# Minibinder substitutions against a nickel transport protein

The target was a nickel transport protein from Methylophilaceae.

Target sequence: MRSLILRHYRLFLLPMLLASQPLLAHEVHIPIGKCWAEAKQIICEGGESDGHPLLDALVEVISYDEKTLFSGKLDDKSRIRFQRPDGKFYILIDAGPGQVIELDWTDIRGI

Starting binder sequence: ENLPESYKDFGIMAALAKELLQKAKRLLKTRPDDKALKRMFRMLRVTLRAAEEGRPSQREEIFEQLNIARRFLAAQ

Computed backbone of the complex, before any changes:
Amino acid sequence: MRSLILRHYRLFLLPMLLASQPLLAHEVHIPIGKCWAEAKQIICEGGESDGHPLLDALVEVISYDEKTLFSGKLDDKSRIRFQRPDGKFYILIDAGPGQVIELDWTDIRGI
Amino acid sequence: ENLPESYKDFGIMAALAKELLQKAKRLLKTRPDDKALKRMFRMLRVTLRAAEEGRPSQREEIFEQLNIARRFLAAQ
């Protein structure tokens, strides 16, 4: 490996990390979501960055072996409630292609 | 670089999303803790569902996500 020039290009080759950056919508509305625990249930709430409700979003609860444990749509208050799974899982709040909110079970407040 | 415009057919896009999803799944077996790869796999799940639903208002976004996924996975 050549010393200084290759080290410079290795820093520029860090675009692999930039290319792995999240896919961002160019629109004014960016989906946001959070989930928290209340006793043995998990509540998720979605929204848009401008304060509008997140409509028609599908919520999936997926085990680490990629089985869908629960699915449903946000209600008219942009919320959904489901029983906490016994194992490890993650949550997808699907507002459409390129507009996905992903929460690992370790990111849920009060879990 | 980009896929041909003829790929904007929902059936074609769903088939491609399935192919890319399988490639991501194979890579994850060898790199199960790769966060960027996990994110791509999970976004491909959403893209596949959208292509199978076939809502016309989502056609361009599905196509764009497939181009991004194809380039990402080719670089792996």
């Amino acid at each position: 490996m050549r010393s200084l020039i290759l080290r410079h290009y290795r820093l520029f080759l860090l675009p692999m990390l930039l290319a792995s950056q999240p896919l961002l919508a160019h629109e004014v509305h960016i989906p946001i979501g959070k989930c928290w625990a209340e006793a043995k249930q998990i509540i998720c709430e979605g929204g848009e960055s401008d304060g509008h409700p997140l409509l028609d979003a599908l919520v999936e609860v997926i085990s680490y072996d990629e089985k869908t444990l629960f699915s449903g749509k946000l209600d008219d208050k942009s919320r959904i409630r489901f029983q906490r799974p016994d194992g490890k899982f993650y949550i997808l709040i699907d507002a459409g292609p390129g507009q996905v909110i992903e929460l690992d079970w370790t990111d849920i407040r009060g879990i | 670089e980009n896929l041909p415009e003829s790929y904007k057919d929902f059936g074609i896009m769903a088939a491609l999303a399935k192919e890319l999803l399988q490639k991501a799944k194979r890579l994850l077996k060898t790199r199960p803790d790769d966060k960027a790869l996990k994110r791509m796999f999970r976004m491909l799940r959403v893209t596949l569902r959208a292509a199978e639903e076939g809502r016309p208002s989502q056609r361009e976004e599905i196509f764009e996500q497939l181009n991004i996924a194809r380039r990402f996975l080719a670089a792996q």

All structures and binding outcomes here were predicted by a model, and none was measured.

## 1. Ala36Gly/Gln76Met

Ala36Gly/Gln76Met came out about level with the starting binder in the prediction. Neither position 36 in helix 2 nor position 76 in a loop held a steady target contact, before or after. The starting binder remained the parent sequence.

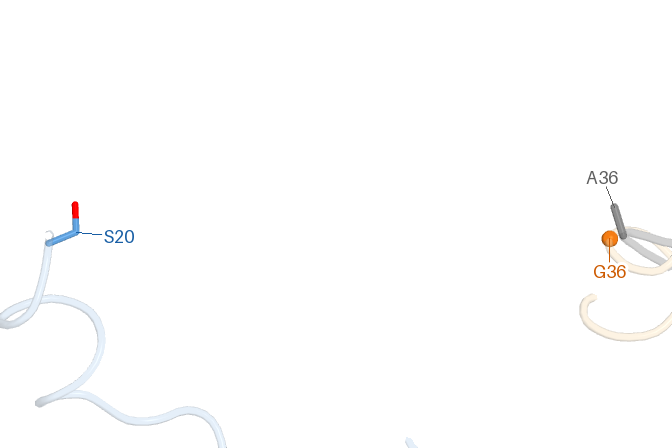
Ala36Gly near target Ser20, with the old side chain gray, the new one orange and the target blue. Only one of the repeated predictions is pictured each time, with dashes for its possible hydrogen bonds; some don't hold up in repeat predictions, and the text doesn't count them.

## 2. Gln65His

Gln65His fell behind in the prediction and was dropped. In helix 3, the glutamine had rested against target Pro97 and Gly98. A stiffer ring may fit that turn less well, although the candidate could not be placed reliably.

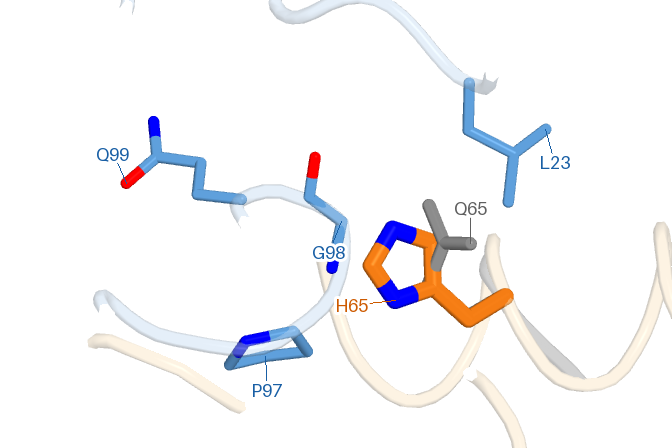
Gln65His laid onto the parent's pose, with target Pro97, Gly98 and Gln99.

## 3. Arg49Lys/Glu61Phe

The prediction put Arg49Lys/Glu61Phe behind the parent sequence. Binder Arg49, in helix 2, had touched target Leu58 and formed salt bridges with Glu60 and Asp94, while binder Glu61, in helix 3, lay against target Pro97. Lysine kept the charge but lacked arginine's broad guanidinium group, which may be needed to span those carboxylates. The bulky phenylalanine could also have been responsible.

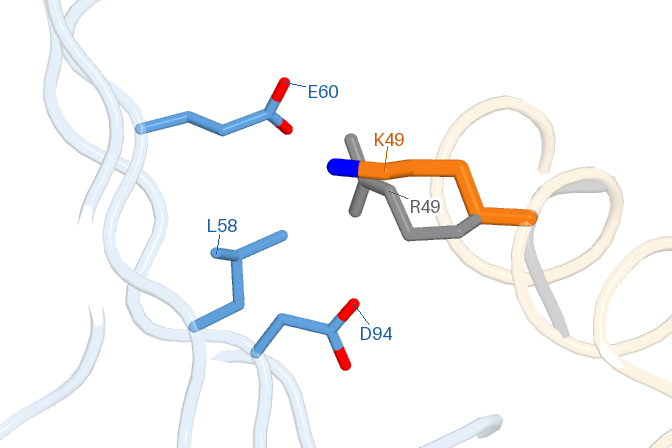
Arg49Lys overlaid on the parent's pose, with target Leu58, Glu60 and Asp94.

## 4. Arg45Met/Arg55Val

Arg45Met/Arg55Val came out behind in the prediction, leaving the parent sequence unchanged. Methionine could not supply the salt bridge from helix 2 Arg45 to target Glu60. Binder Arg55 sat in a loop without a lasting target contact, so position 45 seemed the likelier cause, though it was not tested alone.

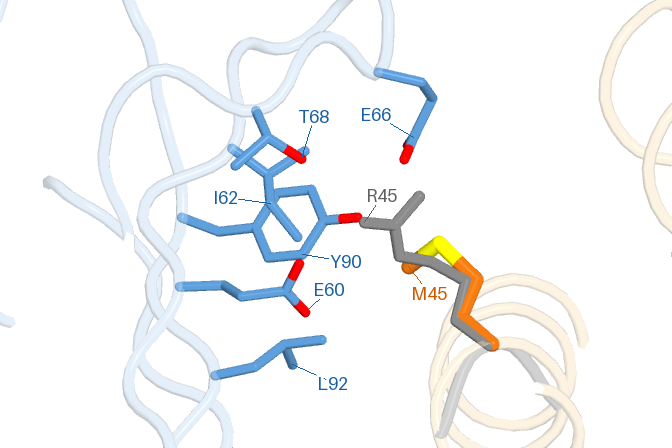
Arg45Met on the parent's pose, with target Glu60, Ile62, Glu66 and Thr68.

## 5. Met43Leu

Met43Leu came out far ahead in the prediction and became the parent sequence. The helix 2 methionine had touched target Gly98. Leucine kept that contact and also reached target Val100, while binder Arg39 gained a salt bridge to target Glu102. A more compact, less flexible hydrophobic side chain may have seated the helix better against the target strand.

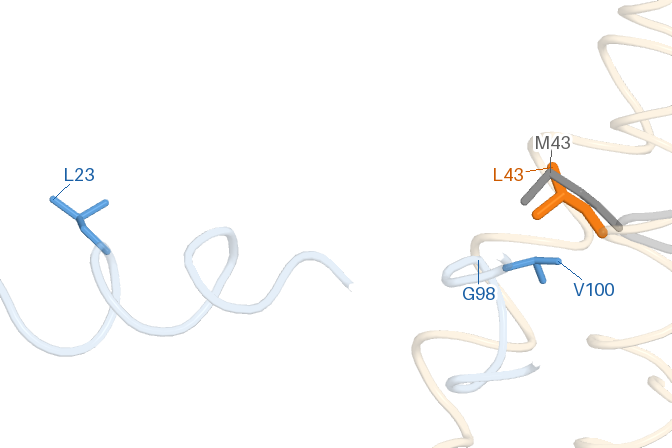
Met43Leu with target Leu23, Gly98 and Val100.

## 6. Arg42Val/Val46His

Arg42Val/Val46His landed far behind the new parent sequence in the prediction. In helix 2, Arg42 had lain against target Tyr90, Leu92 and Glu102, hydrogen bonding to the tyrosine and pairing with the glutamate. Binder Val46 had nestled against target Asp94, Gly96 and Val100. No dependable pose emerged, but lost reach and charge at 42 or crowding at 46 were plausible causes.

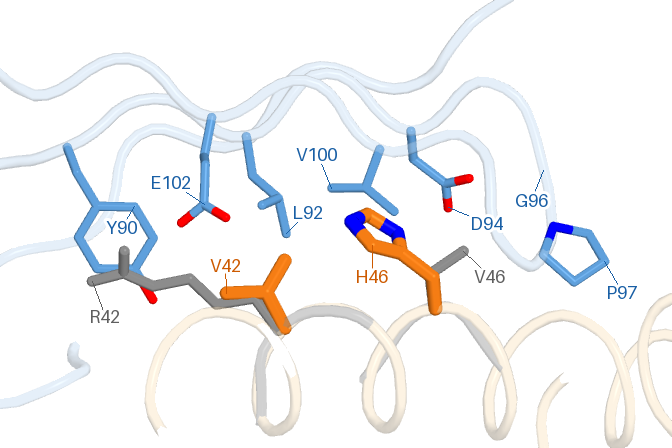
Arg42Val/Val46His on the parent's pose, with target Tyr90, Asp94, Val100 and Glu102.

## 7. Phe41His/Arg49Lys

With Phe41His/Arg49Lys, the candidate fell far behind in the prediction. Helix 2 Phe41 had leaned on target Glu66, and binder Arg49 had still bridged target Glu60 and Asp94. This second setback involving Lys49 suggested that charge alone was insufficient there, although another substitution accompanied it each time.

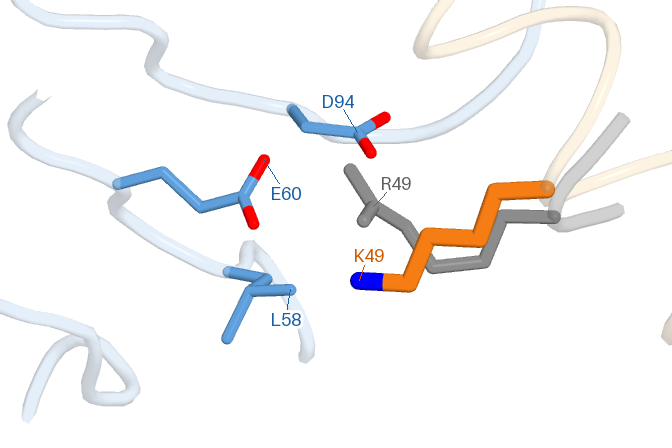
Arg49Lys with target Leu58, Glu60 and Asp94.

## 8. Gln58Arg

Gln58Arg alone left the candidate far behind in the prediction. The glutamine, in helix 3, had rested on target Pro97. A longer, charged side chain may be a poor partner for that nonpolar ring, but the arginine's placement was too uncertain to tell.

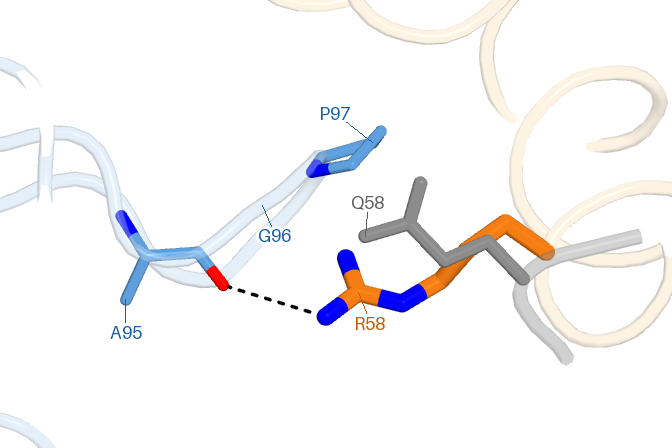
Gln58Arg with target Ala95, Gly96 and Pro97.

## 9. Arg45Lys/Val46Ile

The prediction placed Arg45Lys/Val46Ile far behind, and the parent sequence stood. Binder Arg45 had paired with target Glu60, and binder Val46 had fitted against target Asp94, Gly96 and Val100. Both substitutions were conservative, so the result pointed to a need for precise shape. Lysine's shorter reach, isoleucine's extra carbon, or both could have disturbed the fit.

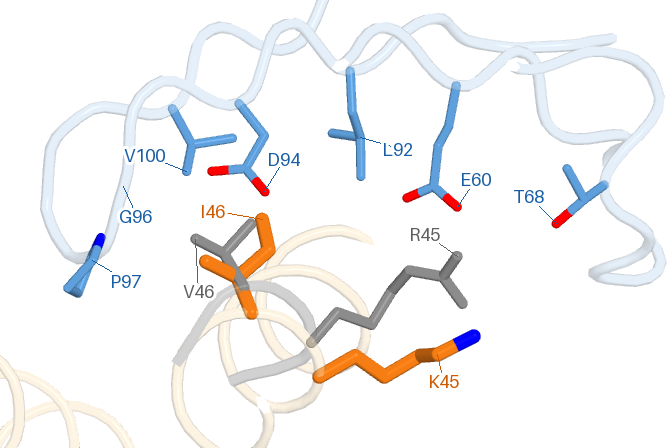
Arg45Lys/Val46Ile with target Glu60, Asp94, Gly96 and Val100.

## 10. Arg39Lys/Glu61Ala

Arg39Lys/Glu61Ala moved ahead in the prediction and was carried forward. In helix 2, Lys39 touched target Glu102 without the former salt bridge, and in helix 3, Ala61 kept the contact with target Pro97. Binder Arg42 gained a salt bridge to target Asp104 but left Leu92. Binder Arg45 exchanged its bridge to target Glu60 for a hydrogen bond to Tyr90, and binder Leu43 lost target Gly98.

Removing a negative charge near an acidic target surface may have helped. The mixed contact changes did not settle the cause, and neither substitution was isolated.

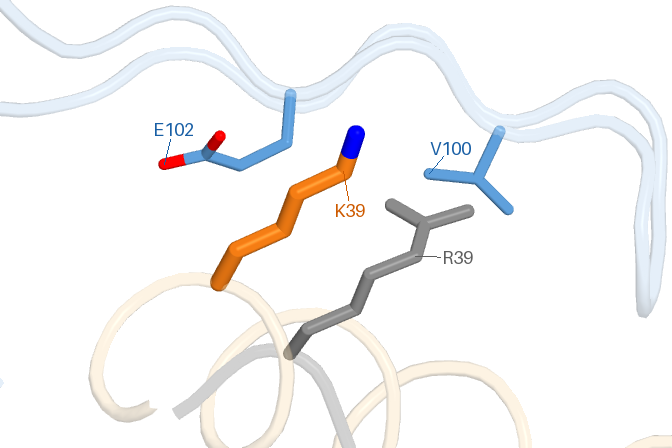
Arg39Lys with target Val100 and Glu102.

## 11. Leu43Phe/Ala50Leu

Leu43Phe/Ala50Leu finished far behind the updated parent sequence in the prediction. Binder Leu43 had met target Val100, and Ala50, further along helix 2, had met target Pro97. Both replacements added bulk and may have held the helix away from the target, though the model gave no trustworthy arrangement.

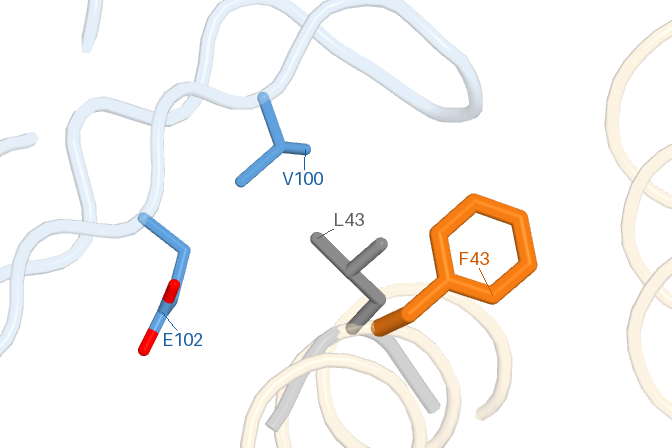
Leu43Phe laid onto the parent's pose, with target Val100 and Glu102.

## 12. Lys38Ile/Leu43Pro

Lys38Ile/Leu43Pro came out ahead in the prediction and became the parent sequence. Helix 2 Lys38 had only grazed target Tyr64 and Asp104, and isoleucine made no persistent contact. Binder Pro43 retained the contact with target Val100. Binder Arg45 recovered its salt bridge to target Glu60, settled against Leu92 and moved its hydrogen bond from Tyr90 to Thr68. Binder Lys39 lost touch with target Glu102.

Proline usually strains a helix, but here its compact ring or a local backbone adjustment may have positioned Arg45 better. The gain could be assigned only to the pair.

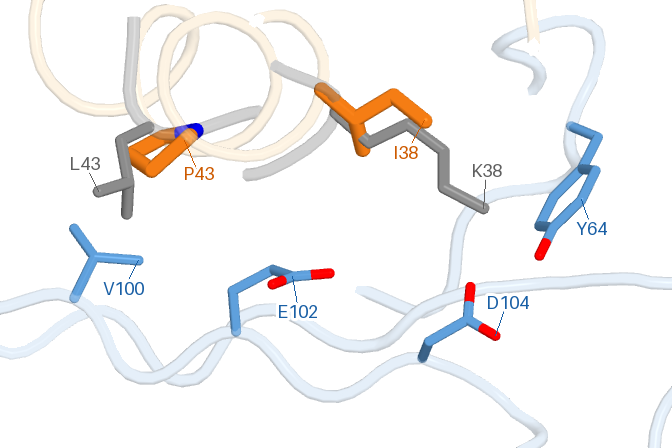
Lys38Ile/Leu43Pro with target Tyr64, Val100, Glu102 and Asp104.

## 13. Arg42Leu/Arg49Val

Arg42Leu/Arg49Val dropped far behind in the prediction. Binder Arg42 had formed salt bridges with target Glu102 and Asp104, and binder Arg49 with target Glu60 and Asp94. Hydrocarbon side chains could not replace those interactions and probably left the acidic surface poorly complemented.

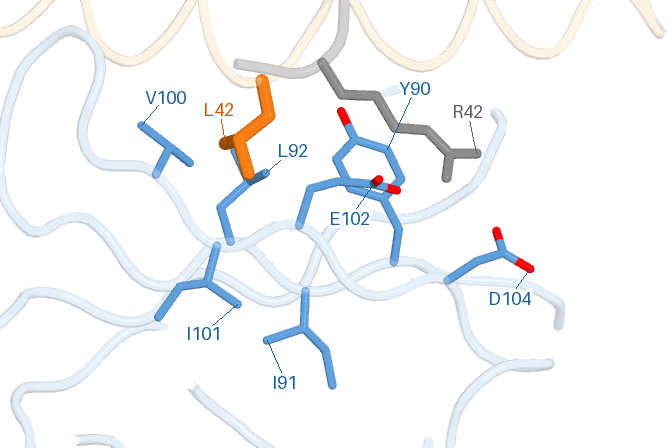
Arg42Leu overlaid on the parent's pose, with target Tyr90, Glu102 and Asp104.

## 14. Arg45His/Gln65Leu

The candidate carrying Arg45His/Gln65Leu came out far behind in the prediction. By then, binder Arg45 had been bridging target Glu60 and Glu66, lying along Ile62 and Leu92, and hydrogen bonding to Thr68. Histidine, shorter and mostly neutral, was unlikely to reproduce that network. Leucine also removed the binder's polar amide beside target Pro97 and Gly98, which may have added to the loss.

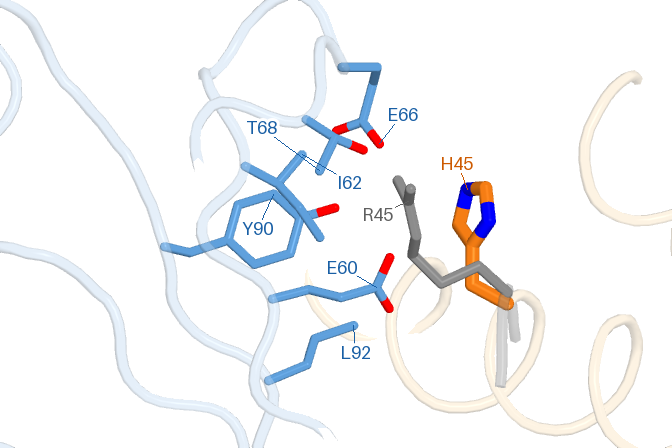
Arg45His on the parent's pose, with target Glu60, Ile62, Glu66, Thr68 and Leu92.

## 15. Val46Tyr/Ile62Arg

In the prediction, Val46Tyr/Ile62Arg trailed far behind the parent sequence. Binder Val46 had sat against target Asp94 and Val100, and helix 3 Ile62 against target Pro97. Like histidine and isoleucine before it, tyrosine may have been too large for position 46. Arginine at 62 also put a charge where the contact had been nonpolar.

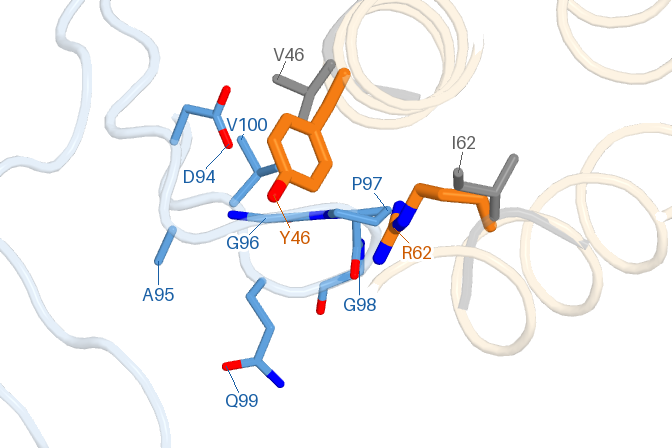
Val46Tyr/Ile62Arg on the parent's pose, with target Asp94, Pro97 and Val100.

## 16. Gln58Val

Gln58Val ended far behind in the prediction. Valine replaced the glutamine touching target Pro97, and its own contacts could not be resolved. Both a longer charged residue and a shorter hydrophobic one had now fared poorly here. This suggested a preference for glutamine that the proline contact alone did not explain.

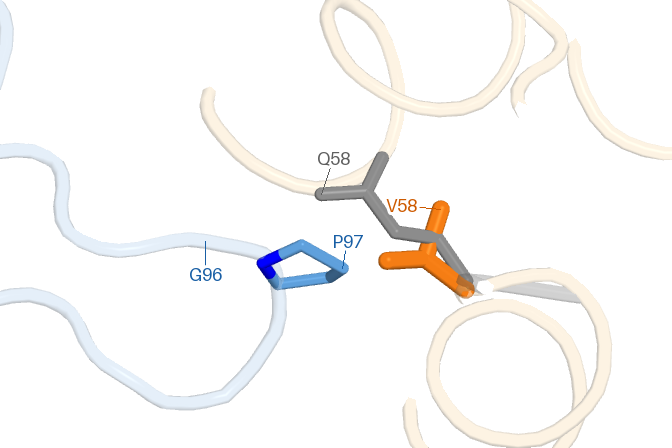
Gln58Val laid onto the parent's pose, with target Gly96 and Pro97.

## 17. Arg42Gln/Arg45Lys

Arg42Gln/Arg45Lys came out far behind in the prediction and was not kept. Glutamine lacked the charge that had paired binder Arg42 with target Glu102 and Asp104. Lysine stayed positive but may have been unable to engage target Glu60, Glu66 and Thr68 together, as binder Arg45 had.

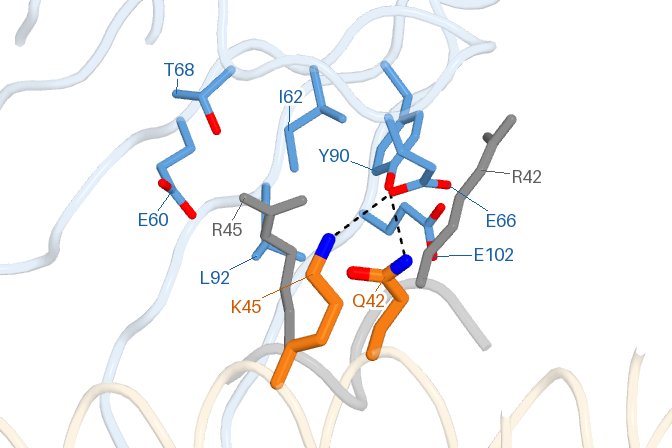
Arg42Gln/Arg45Lys with target Glu60, Glu66, Thr68, Tyr90 and Glu102.

## What the predictions favored

The best design was candidate 12, which carried Lys38Ile/Arg39Lys/Met43Pro/Glu61Ala relative to the start. It came out far ahead of the starting binder in the prediction, with a confidently modelled interface.

Final binder sequence: ENLPESYKDFGIMAALAKELLQKAKRLLKTRPDDKALIKMFRPLRVTLRAAEEGRPSQREAIFEQLNIARRFLAAQ

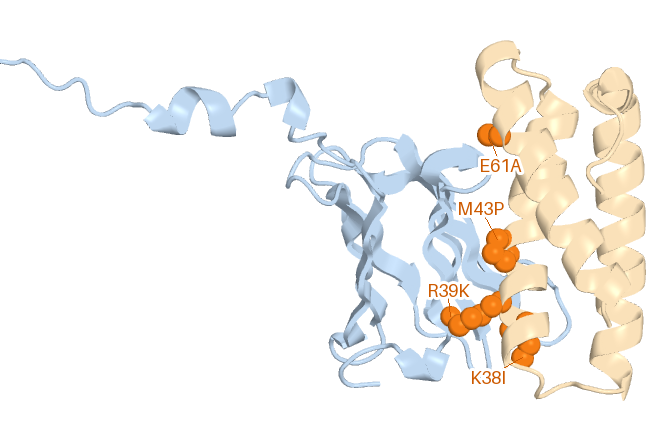
The final complex, with the target pale blue, the binder pale orange and side chains that differ from the start as orange spheres.

The predictions favored arginines at binder positions 42, 45 and 49, lined up along helix 2 and facing the target's acidic residues. Position 42 served target Glu102 and Asp104, position 45 served Glu60 and Glu66, and position 49 served Glu60 and Asp94. Every candidate that replaced one fell behind, even with lysine, although each carried a second substitution.

Beside those arginines, the favored side chains were compact and nonpolar: leucine or proline at 43 and valine at 46 against target Val100, and alanine at 50 against target Pro97. Binder Phe41 stayed against target Glu66. Helix 3 surrounded target Pro97 with binder Gln58, Ala61, Ile62 and Gln65, and single substitutions supported keeping both glutamines.

The changes to avoid, as far as these predictions went, were shortening or neutralizing the interface arginines, adding bulk at 43, 46 or 50, and placing arginine at 58 or 62 beside the target's proline.